# Minibinder design against FlgN

The target is the flagellar protein FlgN from Paenibacillus harenae.

Target sequence: MTVSKVVETLNRLAETHESLLQTGLEKKRAIIEKDLDTLMRIMRLETKLVKEITTLDLERVVAIRRLMVEKGVKNRINSTYRQLMGVVFVPEERLQLQTVHERLERTLKELKQLNDLNQSLLNQSLDFIQFSIELFVSPEDESYTYKHPSAISSDSNRFGSYNTKA

Starting binder sequence: GKKGIKEMMQFIRELIDQVEILIFVVEFEIAWVKALMKSYDDDDDKDQAKELKKQLKVLEKILKFLKKLLKGLEKKLKKLEKKDR

Backbone model:
Amino acid sequence: MTVSKVVETLNRLAETHESLLQTGLEKKRAIIEKDLDTLMRIMRLETKLVKEITTLDLERVVAIRRLMVEKGVKNRINSTYRQLMGVVFVPEERLQLQTVHERLERTLKELKQLNDLNQSLLNQSLDFIQFSIELFVSPEDESYTYKHPSAISSDSNRFGSYNTKA
Amino acid sequence: GKKGIKEMMQFIRELIDQVEILIFVVEFEIAWVKALMKSYDDDDDKDQAKELKKQLKVLEKILKFLKKLLKGLEKKLKKLEKKDR
């Protein structure tokens, strides 16, 4: 009974993380295509999924704690998978826990890989914006009233030092 | 003149739109990384949790930069709108 509650909670976590993986793939496409409507829809869905993961993770902690107490282990706030397997001896229950653990672990690996790709895409977008600002906005920074010392040095090398309009 | 100012204003409006998109993306990446960190918070995956924590710090710095950049671009646009009048 208590082991089946842990298994049920872990399966719900795996399902929610798998949904998060699908939204992450769709987010990648929406970023590349600059599809604001899809991106905003994905933002709302991801917010809901992250909230659900937070709730399910608390339920997981409670369910595992109850199982550990029932098995005579006290004074643990969080128990690892290895510690949990150390108190579950029925072969069928051990297989259920192993199966759901492997499912969740596989999904987390895929989420980590997608996260790394999204970080790379974000960095490329930042580099493009920074380049665009330096190329296009810098000529408009000169002023008769005030120049930052670092900006003046950069502008002098680039534009010859002064504004002739006045 | 005014034609050049209008072209610059349009370019800055396009940059503002792109920065706003990136802010949304970064905010969701922060939420995504936090969710992953909860999944790796046990002793079994401490090395991955440490990596995600470093990524989170970088994302928060990027978000702060983008919000500051957005305000700067909005200021620049308003300054150009006064010149166009």

All structures and binding effects described here are computed, not measured.

## 1. Mutant E51M

The binder bearing E51M is predicted to stick to the target about as well as the starting design. Glu51, on the binder's second helix, only grazes the target's Lys112, and methionine finds no lasting partner. The position seems to contribute little, and the swap is dropped.

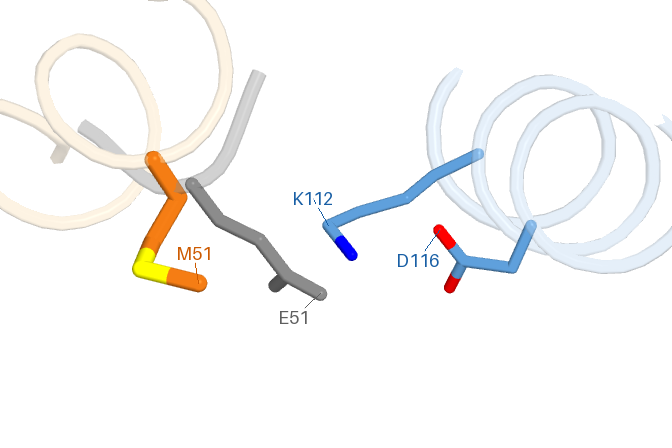
E51M near the target's Lys112 and Asp116, with the old side chain in gray, the new one in orange and target residues in blue. The close-ups each come from a single predicted structure, whose polar contacts are dashed; the text counts only contacts that most of the models share.

## 2. Mutant V25K, E29K, L59I

The V25K, E29K, L59I mutant is expected to associate less readily than the starting design, and no reliable bound structure emerges. Beforehand, the binder's Glu29 forms a salt bridge with the target's Lys27 and a hydrogen bond to Asn118. Binder Leu59 rests against target Gln119, while binder Val25 has no stable contact. Reversing the charge facing Lys27 is a plausible cause, though the swaps are not tested separately. None is kept.

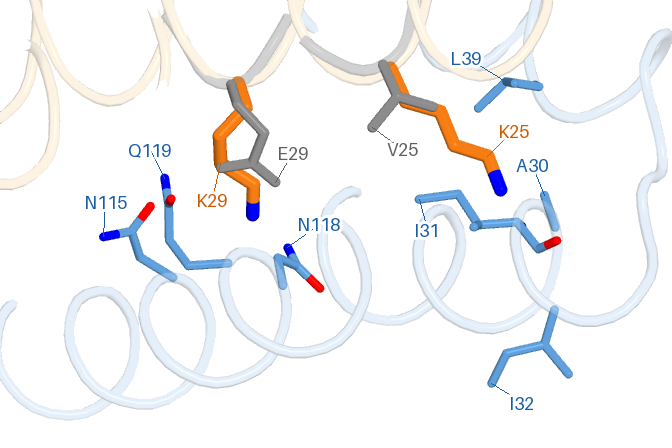
E29K and V25K laid onto the earlier design's pose, near the target's Leu39, Asn115 and Asn118.

## 3. Mutant D42S, D43Y

Carrying D42S and D43Y, the binder forms a stronger predicted interaction than the starting design. Both aspartates end the binder's first helix, with only the target's Thr80 for a partner. Ser42 instead hydrogen-bonds to the target's Asp57 and Arg60, and Tyr43 lies against its His101, Leu104 and Leu108. A hydroxyl can pair with either charge, and a ring probably suits the leucines better than a carboxylate does. Both swaps are carried forward, making this the best design so far.

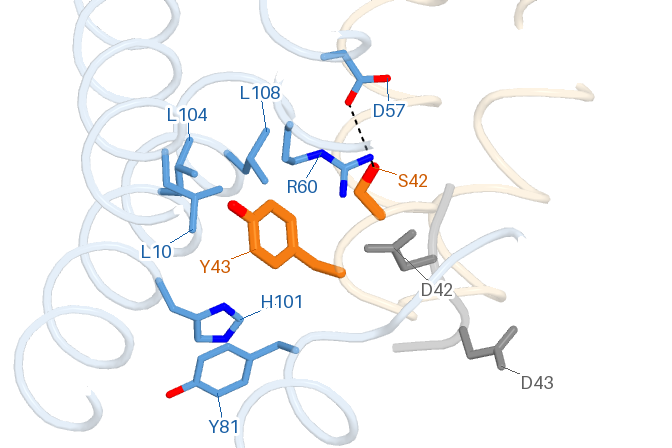
D42S and D43Y with the target's Asp57, Arg60, His101, Leu104 and Leu108.

## 4. Mutant F28N

Modelling says F28N strengthens the interface relative to the best design so far. Phe28, on the binder's first helix, leans on the target's Met43. Asparagine keeps that contact and adds hydrogen bonds to the target's Lys27 and Glu46. Its amide both accepts and donates, which likely suits this charged pair. Nearby, binder Trp32 gives up some packing but gains a hydrogen bond to target Glu46. The swap is kept.

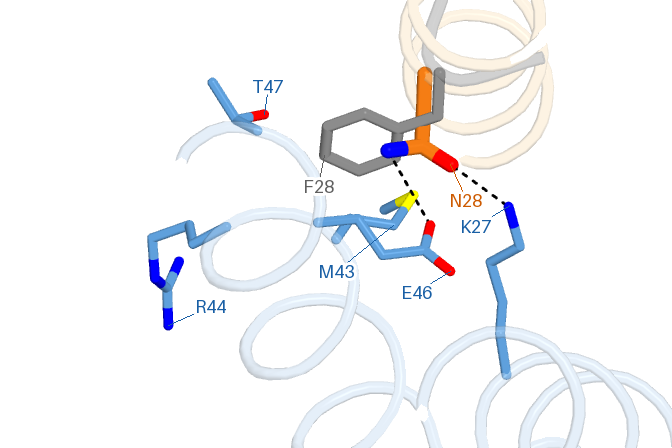
F28N with the target's Lys27, Met43 and Glu46.

## 5. Mutant W32N, S42R, F65G

With W32N, S42R and F65G, affinity will probably stay near that of the best design so far. The binder's Trp32 nestles among the target's Leu20, Leu111 and Asn115 and bonds to Glu46, whereas asparagine reaches only Val50. Binder Arg42 replaces serine's hydrogen bonds with a salt bridge to target Asp57. Binder position 65 is marginal before and after. The binder shifts and gains packing elsewhere, which may offset losing the tryptophan. The swaps are set aside.

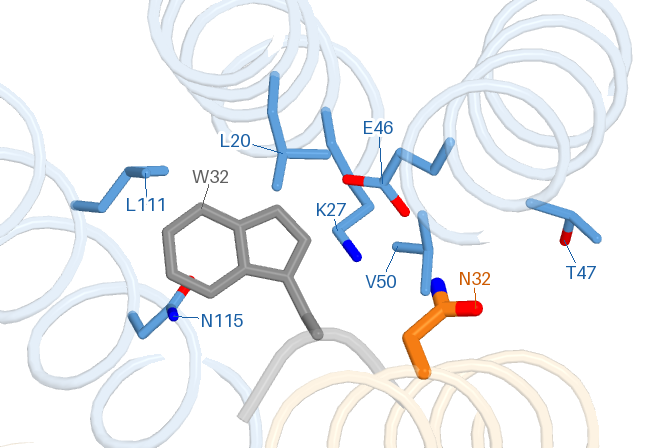
W32N with the target's Leu20, Glu46, Val50, Leu111 and Asn115.

## 6. Mutant Q55S, F65G

The binder bearing Q55S and F65G is predicted to hold the target less well than the best design so far. On the binder's second helix, Ser55 keeps glutamine's hydrogen bond to the target's Asn115 and adds one to Gln119, while Gly65 loses a faint contact. These local changes do not explain the decline. The binder again shifts, and its Leu22 leaves the target's Leu122 and Leu126, but that also happens in mutant 5 without a net cost. Neither swap is kept.

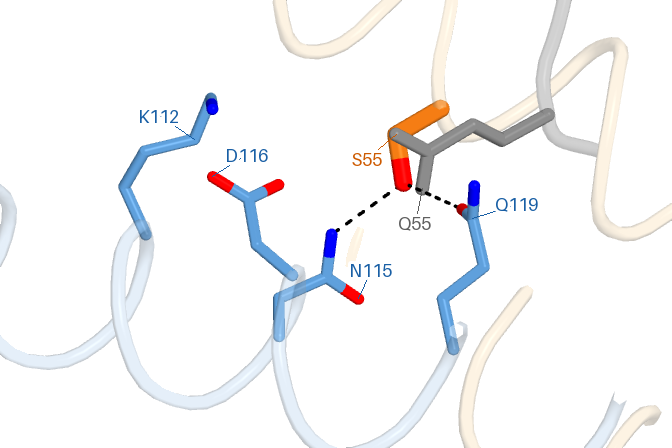
Q55S with the target's Asn115 and Gln119.

## 7. Mutant Y40L

The Y40L mutant is expected to associate about as readily as the best design so far. The binder's Tyr40 lies against the target's Leu108 and Lys112 and hydrogen-bonds to the Leu108 backbone. Leucine retains only the packing on Leu108, suggesting that hydrophobic contact here matters more than the hydroxyl. Tyr40 stays.

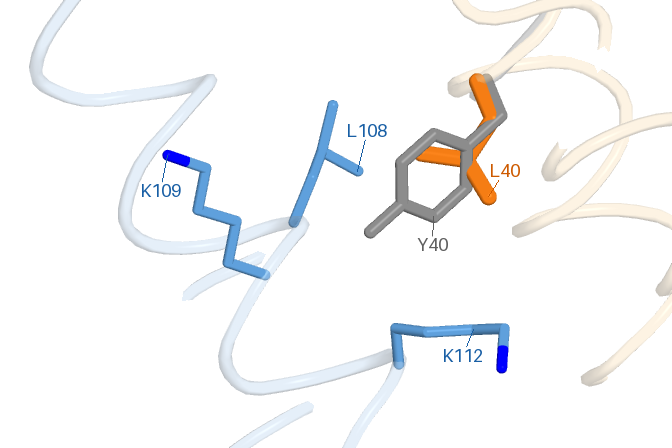
Y40L with the target's Leu108, Lys109 and Lys112.

## 8. Mutant L22D, V33A

Carrying L22D and V33A, the binder roughly matches the best design so far in predicted binding. Its Leu22 covers the target's Leu122, Ser125 and Leu126. Aspartate still touches Leu122 and accepts a hydrogen bond from Ser125, perhaps compensating for the lost hydrophobic contact. Binder Val33 only skims target Asn115 and Gln119, so alanine gives up little. The pair is not adopted.

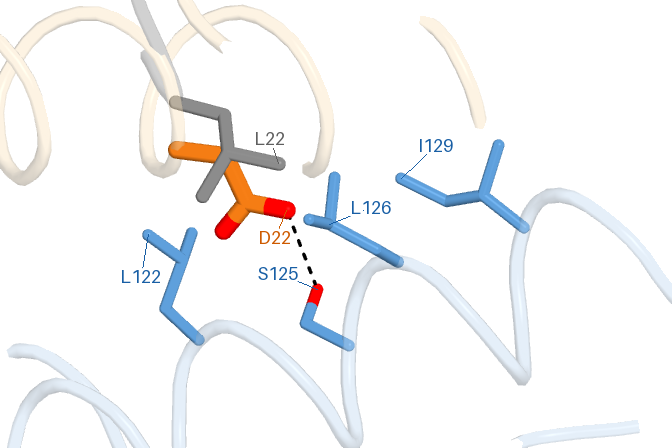
L22D with the target's Leu122, Ser125 and Leu126.

## 9. Mutant F24Y, A31L, L52I

Modelling says F24Y, A31L and L52I leave the interface about as strong as in the best design so far. The binder's Phe24 sits on the target's Met40, which tyrosine merely brushes. Binder Leu31 is larger than alanine yet only grazes target Thr47 and Val50. Binder Ile52 meets target Lys112 just as leucine does. No new side chain gains a firm contact, and none is kept.

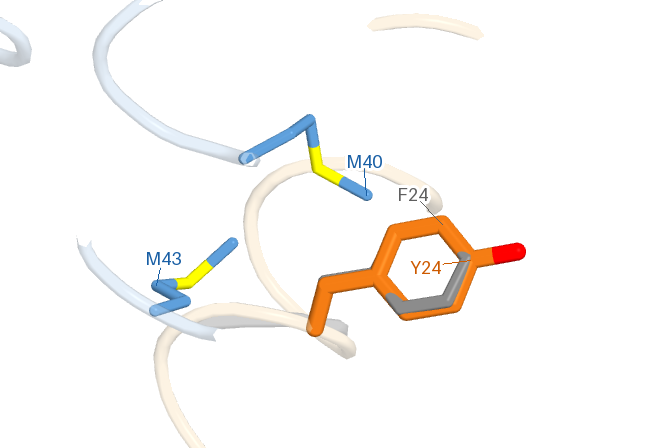
F24Y with the target's Met40 and Met43.

## 10. Mutant Q18F, K61T, L66E

With Q18F, K61T and L66E, affinity will probably fall far below that of the best design so far. Binder Phe18 settles on the target's Ser125 and Ile129, where glutamine had little contact, and binder position 61 stays clear of the target. Binder Glu66 puts a charge against target Leu126 in place of a leucine, a likely penalty. The hydrogen bonds from binder Asn28 to target Lys27 and Glu46 also disappear. The blame cannot be assigned to one swap, and all are dropped.

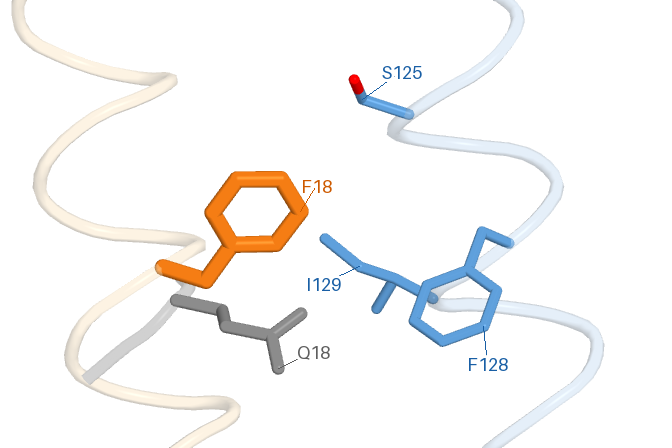
Q18F with the target's Ser125, Phe128 and Ile129.

## 11. Mutant Q10K, Y40F, G72F

The binder bearing Q10K, Y40F and G72F is predicted to stick better than the best design so far. Its position 10 makes no lasting contact either way. Binder Phe40 loses tyrosine's hydrogen bond but still covers the target's Leu108 and Lys112. Binder Phe72 reaches target Asp141 and Tyr144, where glycine offered no side chain, and binder Ile12 and Leu15 now meet target Phe136. The extra packing may explain the gain, though no swap is isolated. All are carried forward.

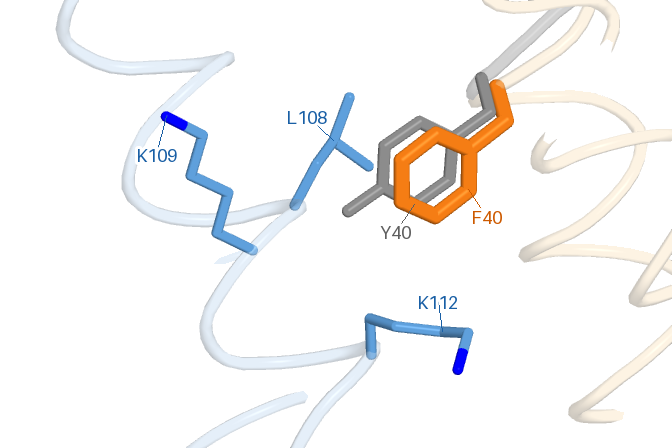
Y40F with the target's Leu108, Lys109 and Lys112.

## 12. Mutant Q55M, L69M

The Q55M, L69M mutant is expected to associate less readily than the best design so far. The binder's Gln55 hydrogen-bonds to the target's Asn115 and Gln119, while methionine can only rest on Gln119. Binder Met69 keeps leucine's contact with target Ile133, but binder Ile12 and Leu15 lose target Phe136. Either loss could matter, although lost hydrogen bonds cannot be a general explanation at position 55, since serine keeps them in mutant 6, which also declines. Both swaps are dropped.

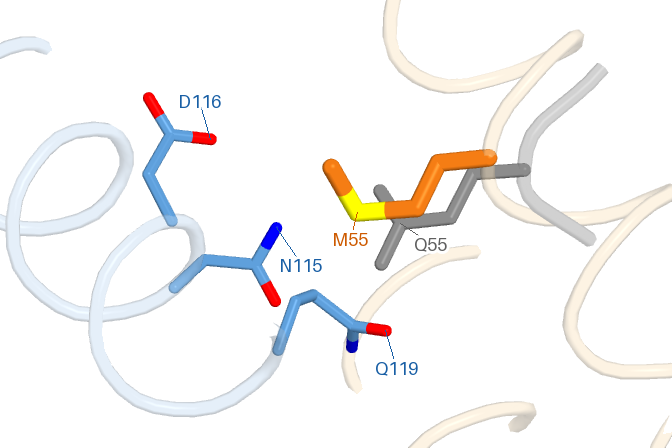
Q55M with the target's Asn115, Asp116 and Gln119.

## 13. Mutant F24Y, V33N

Carrying F24Y and V33N, the binder forms a predicted interaction on a par with that of the best design so far. Binder Tyr24 keeps phenylalanine's contact with the target's Met40 but loses Met43. Binder Asn33 turns a glancing contact with target Asn115 into a hydrogen bond. These changes may cancel, or both positions may simply be tolerant. Neither swap is kept.

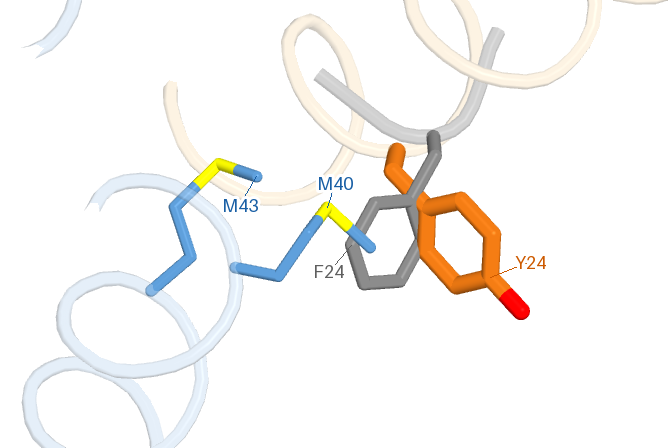
F24Y with the target's Met40 and Met43.

## 14. Mutant F11L, S39N

Modelling says F11L and S39N weaken the interface relative to the best design so far. The binder's Phe11 spans the target's Ser132 and Phe136, while leucine meets only Phe136. Binder Lys76 also loses touch with that ring. Binder Asn39 preserves serine's hydrogen bond to target His17 and adds contact with Leu108. Thinner packing around target Phe136 is the likelier cause, though this is not tested alone. The pair is dropped.

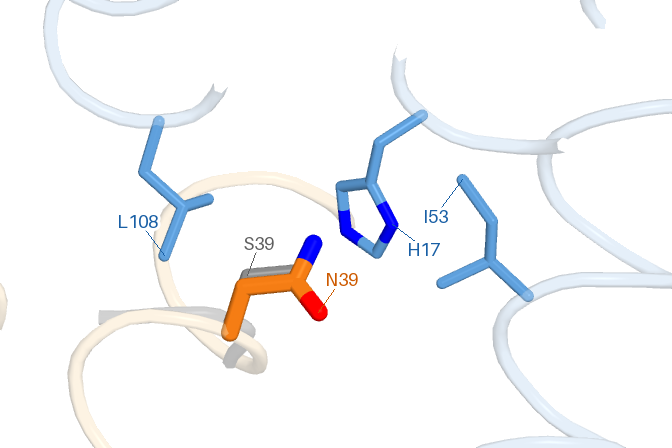
S39N with the target's His17, Ile53 and Leu108.

## 15. Mutant L36Q, I62M, F72Y

With L36Q, I62M and F72Y, affinity will probably drop below that of the best design so far. The binder's Leu36 fits against the target's Leu111 and Asn115, whereas polar glutamine hardly makes contact. Binder Met62 moves from isoleucine's partners, target Leu126 and Tyr146, to Leu122 and Asn123. Binder Tyr72 loses phenylalanine's hold on target Asp141 and Tyr144. Any of these packing changes could contribute, and none of the swaps is kept.

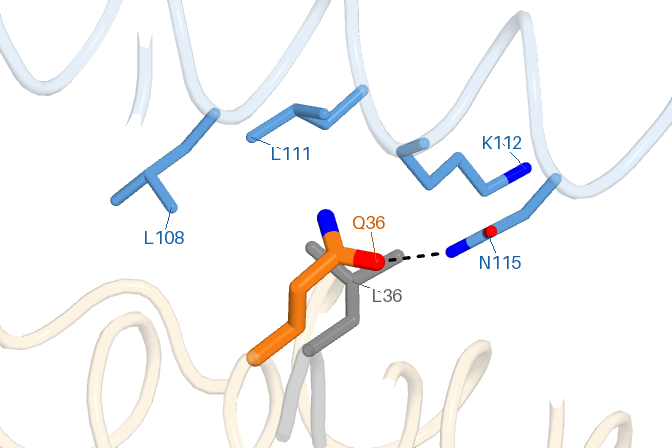
L36Q with the target's Leu108, Leu111, Lys112 and Asn115.

## 16. Mutant L15W, L36D

The binder bearing L15W and L36D is predicted to stick far worse than the best design so far, with no dependable bound structure. Its Leu15 had rested on the target's Ser132 and Phe136, where tryptophan may be too bulky. Its Asp36 would place a charge beside target Leu111. Together with mutant 15, this suggests that binder position 36 prefers a hydrophobic side chain, though neither mutant changes it alone. Both swaps are dropped.

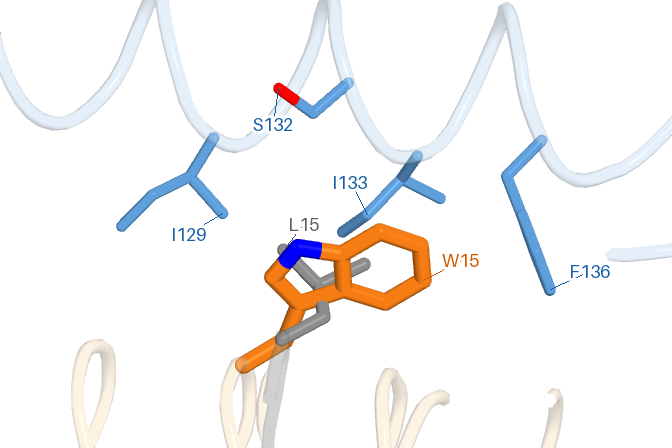
L15W with the target's Ile129, Ser132, Ile133 and Phe136.

## 17. Mutant L22D, F24L, A31M

The L22D, F24L, A31M mutant is expected to associate more readily than the best design so far. Binder Asp22 trades leucine's packing for a hydrogen bond to the target's Ser125, and binder Leu24 keeps target Met40 while losing Met43. Binder Met31 lies across target Glu46, Thr47 and Val50, where alanine only grazed Val50. Its long, flexible chain may fit where the branched leucine of mutant 9 does not. That is a plausible source of the gain, but the credit belongs to the set, which is carried forward.

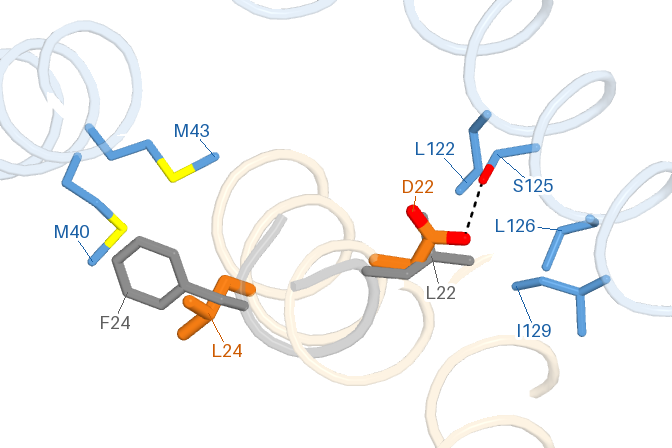
L22D and F24L with the target's Met40, Met43, Leu122, Ser125 and Leu126.

## 18. Mutant Q18G, L73Y

Carrying Q18G and L73Y, the binder forms a predicted interaction about equal to that of the best design so far. Its Gln18 only brushes the target's Ser125, and glycine makes no steady contact. Binder position 73 trades a faint touch on target Phe136 for one on Ile133. Binder Phe11 and Leu15 lose some packing, at no evident cost. Neither swap is kept.

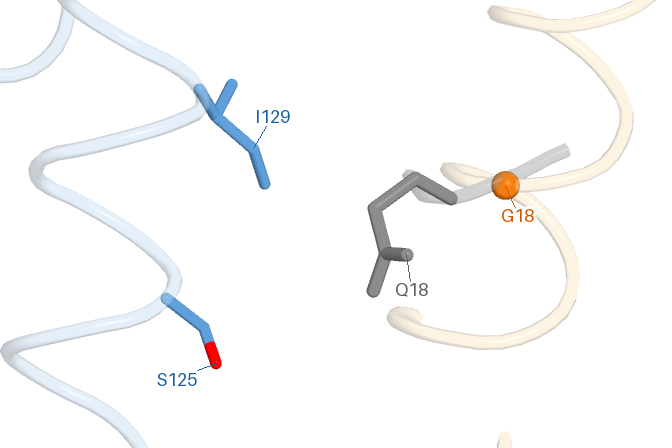
Q18G with the target's Ser125 and Ile129.

## The resulting design

Mutant 17 is the best overall, combining Q10K, L22D, F24L, F28N, A31M, Y40F, D42S, D43Y and G72F. It is predicted to bind far better than the starting design, with a confidently modelled interface.

Final binder sequence: GKKGIKEMMKFIRELIDQVEIDILVVENEIMWVKALMKSFDSYDDKDQAKELKKQLKVLEKILKFLKKLLKFLEKKLKKLEKKDR

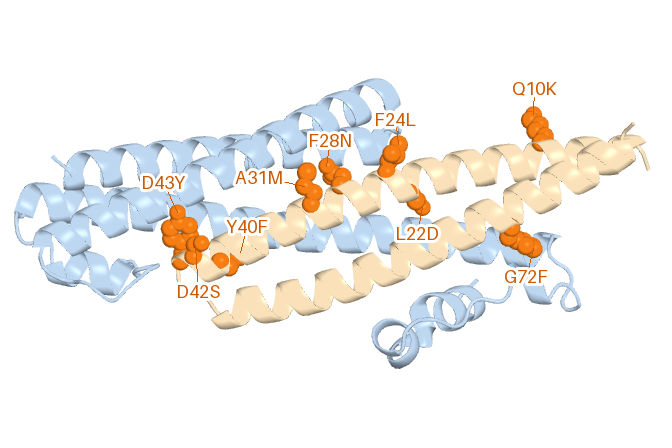
The whole final complex, with the target in pale blue, the binder in pale orange and side chains that differ from the start as orange spheres.

## What the predictions favor

The predictions favor hydrophobic side chains along both binder helices. The binder's Met8, Phe11, Ile12 and Leu15 gather around the target's Phe136. Its Trp32, Leu36, Phe40 and Tyr43 cover the target surface around Leu108 and Leu111, and its Met31 reaches target Val50. On the second helix, binder Ile62, Leu66, Leu69 and Phe72 follow the target's Leu126, Ile133 and Val137.

Polar side chains are favored where they have partners. The clearest case is binder Asn28, which bridges the target's Lys27 and Glu46. Binder Asp22, Ser39 and Ser42 bond to target Ser125, His17 and Arg60 respectively, and binder Gln55 bonds to target Asn115 and Gln119. Binder positions 24, 33 and 51 appear tolerant.

The predictions argue against polar or charged residues at binder position 36, a charge at 66, tryptophan at 15 and a positive charge facing the target's Lys27. Each of these warnings comes from mutants with several swaps, so it is less certain than the lesson of F28N.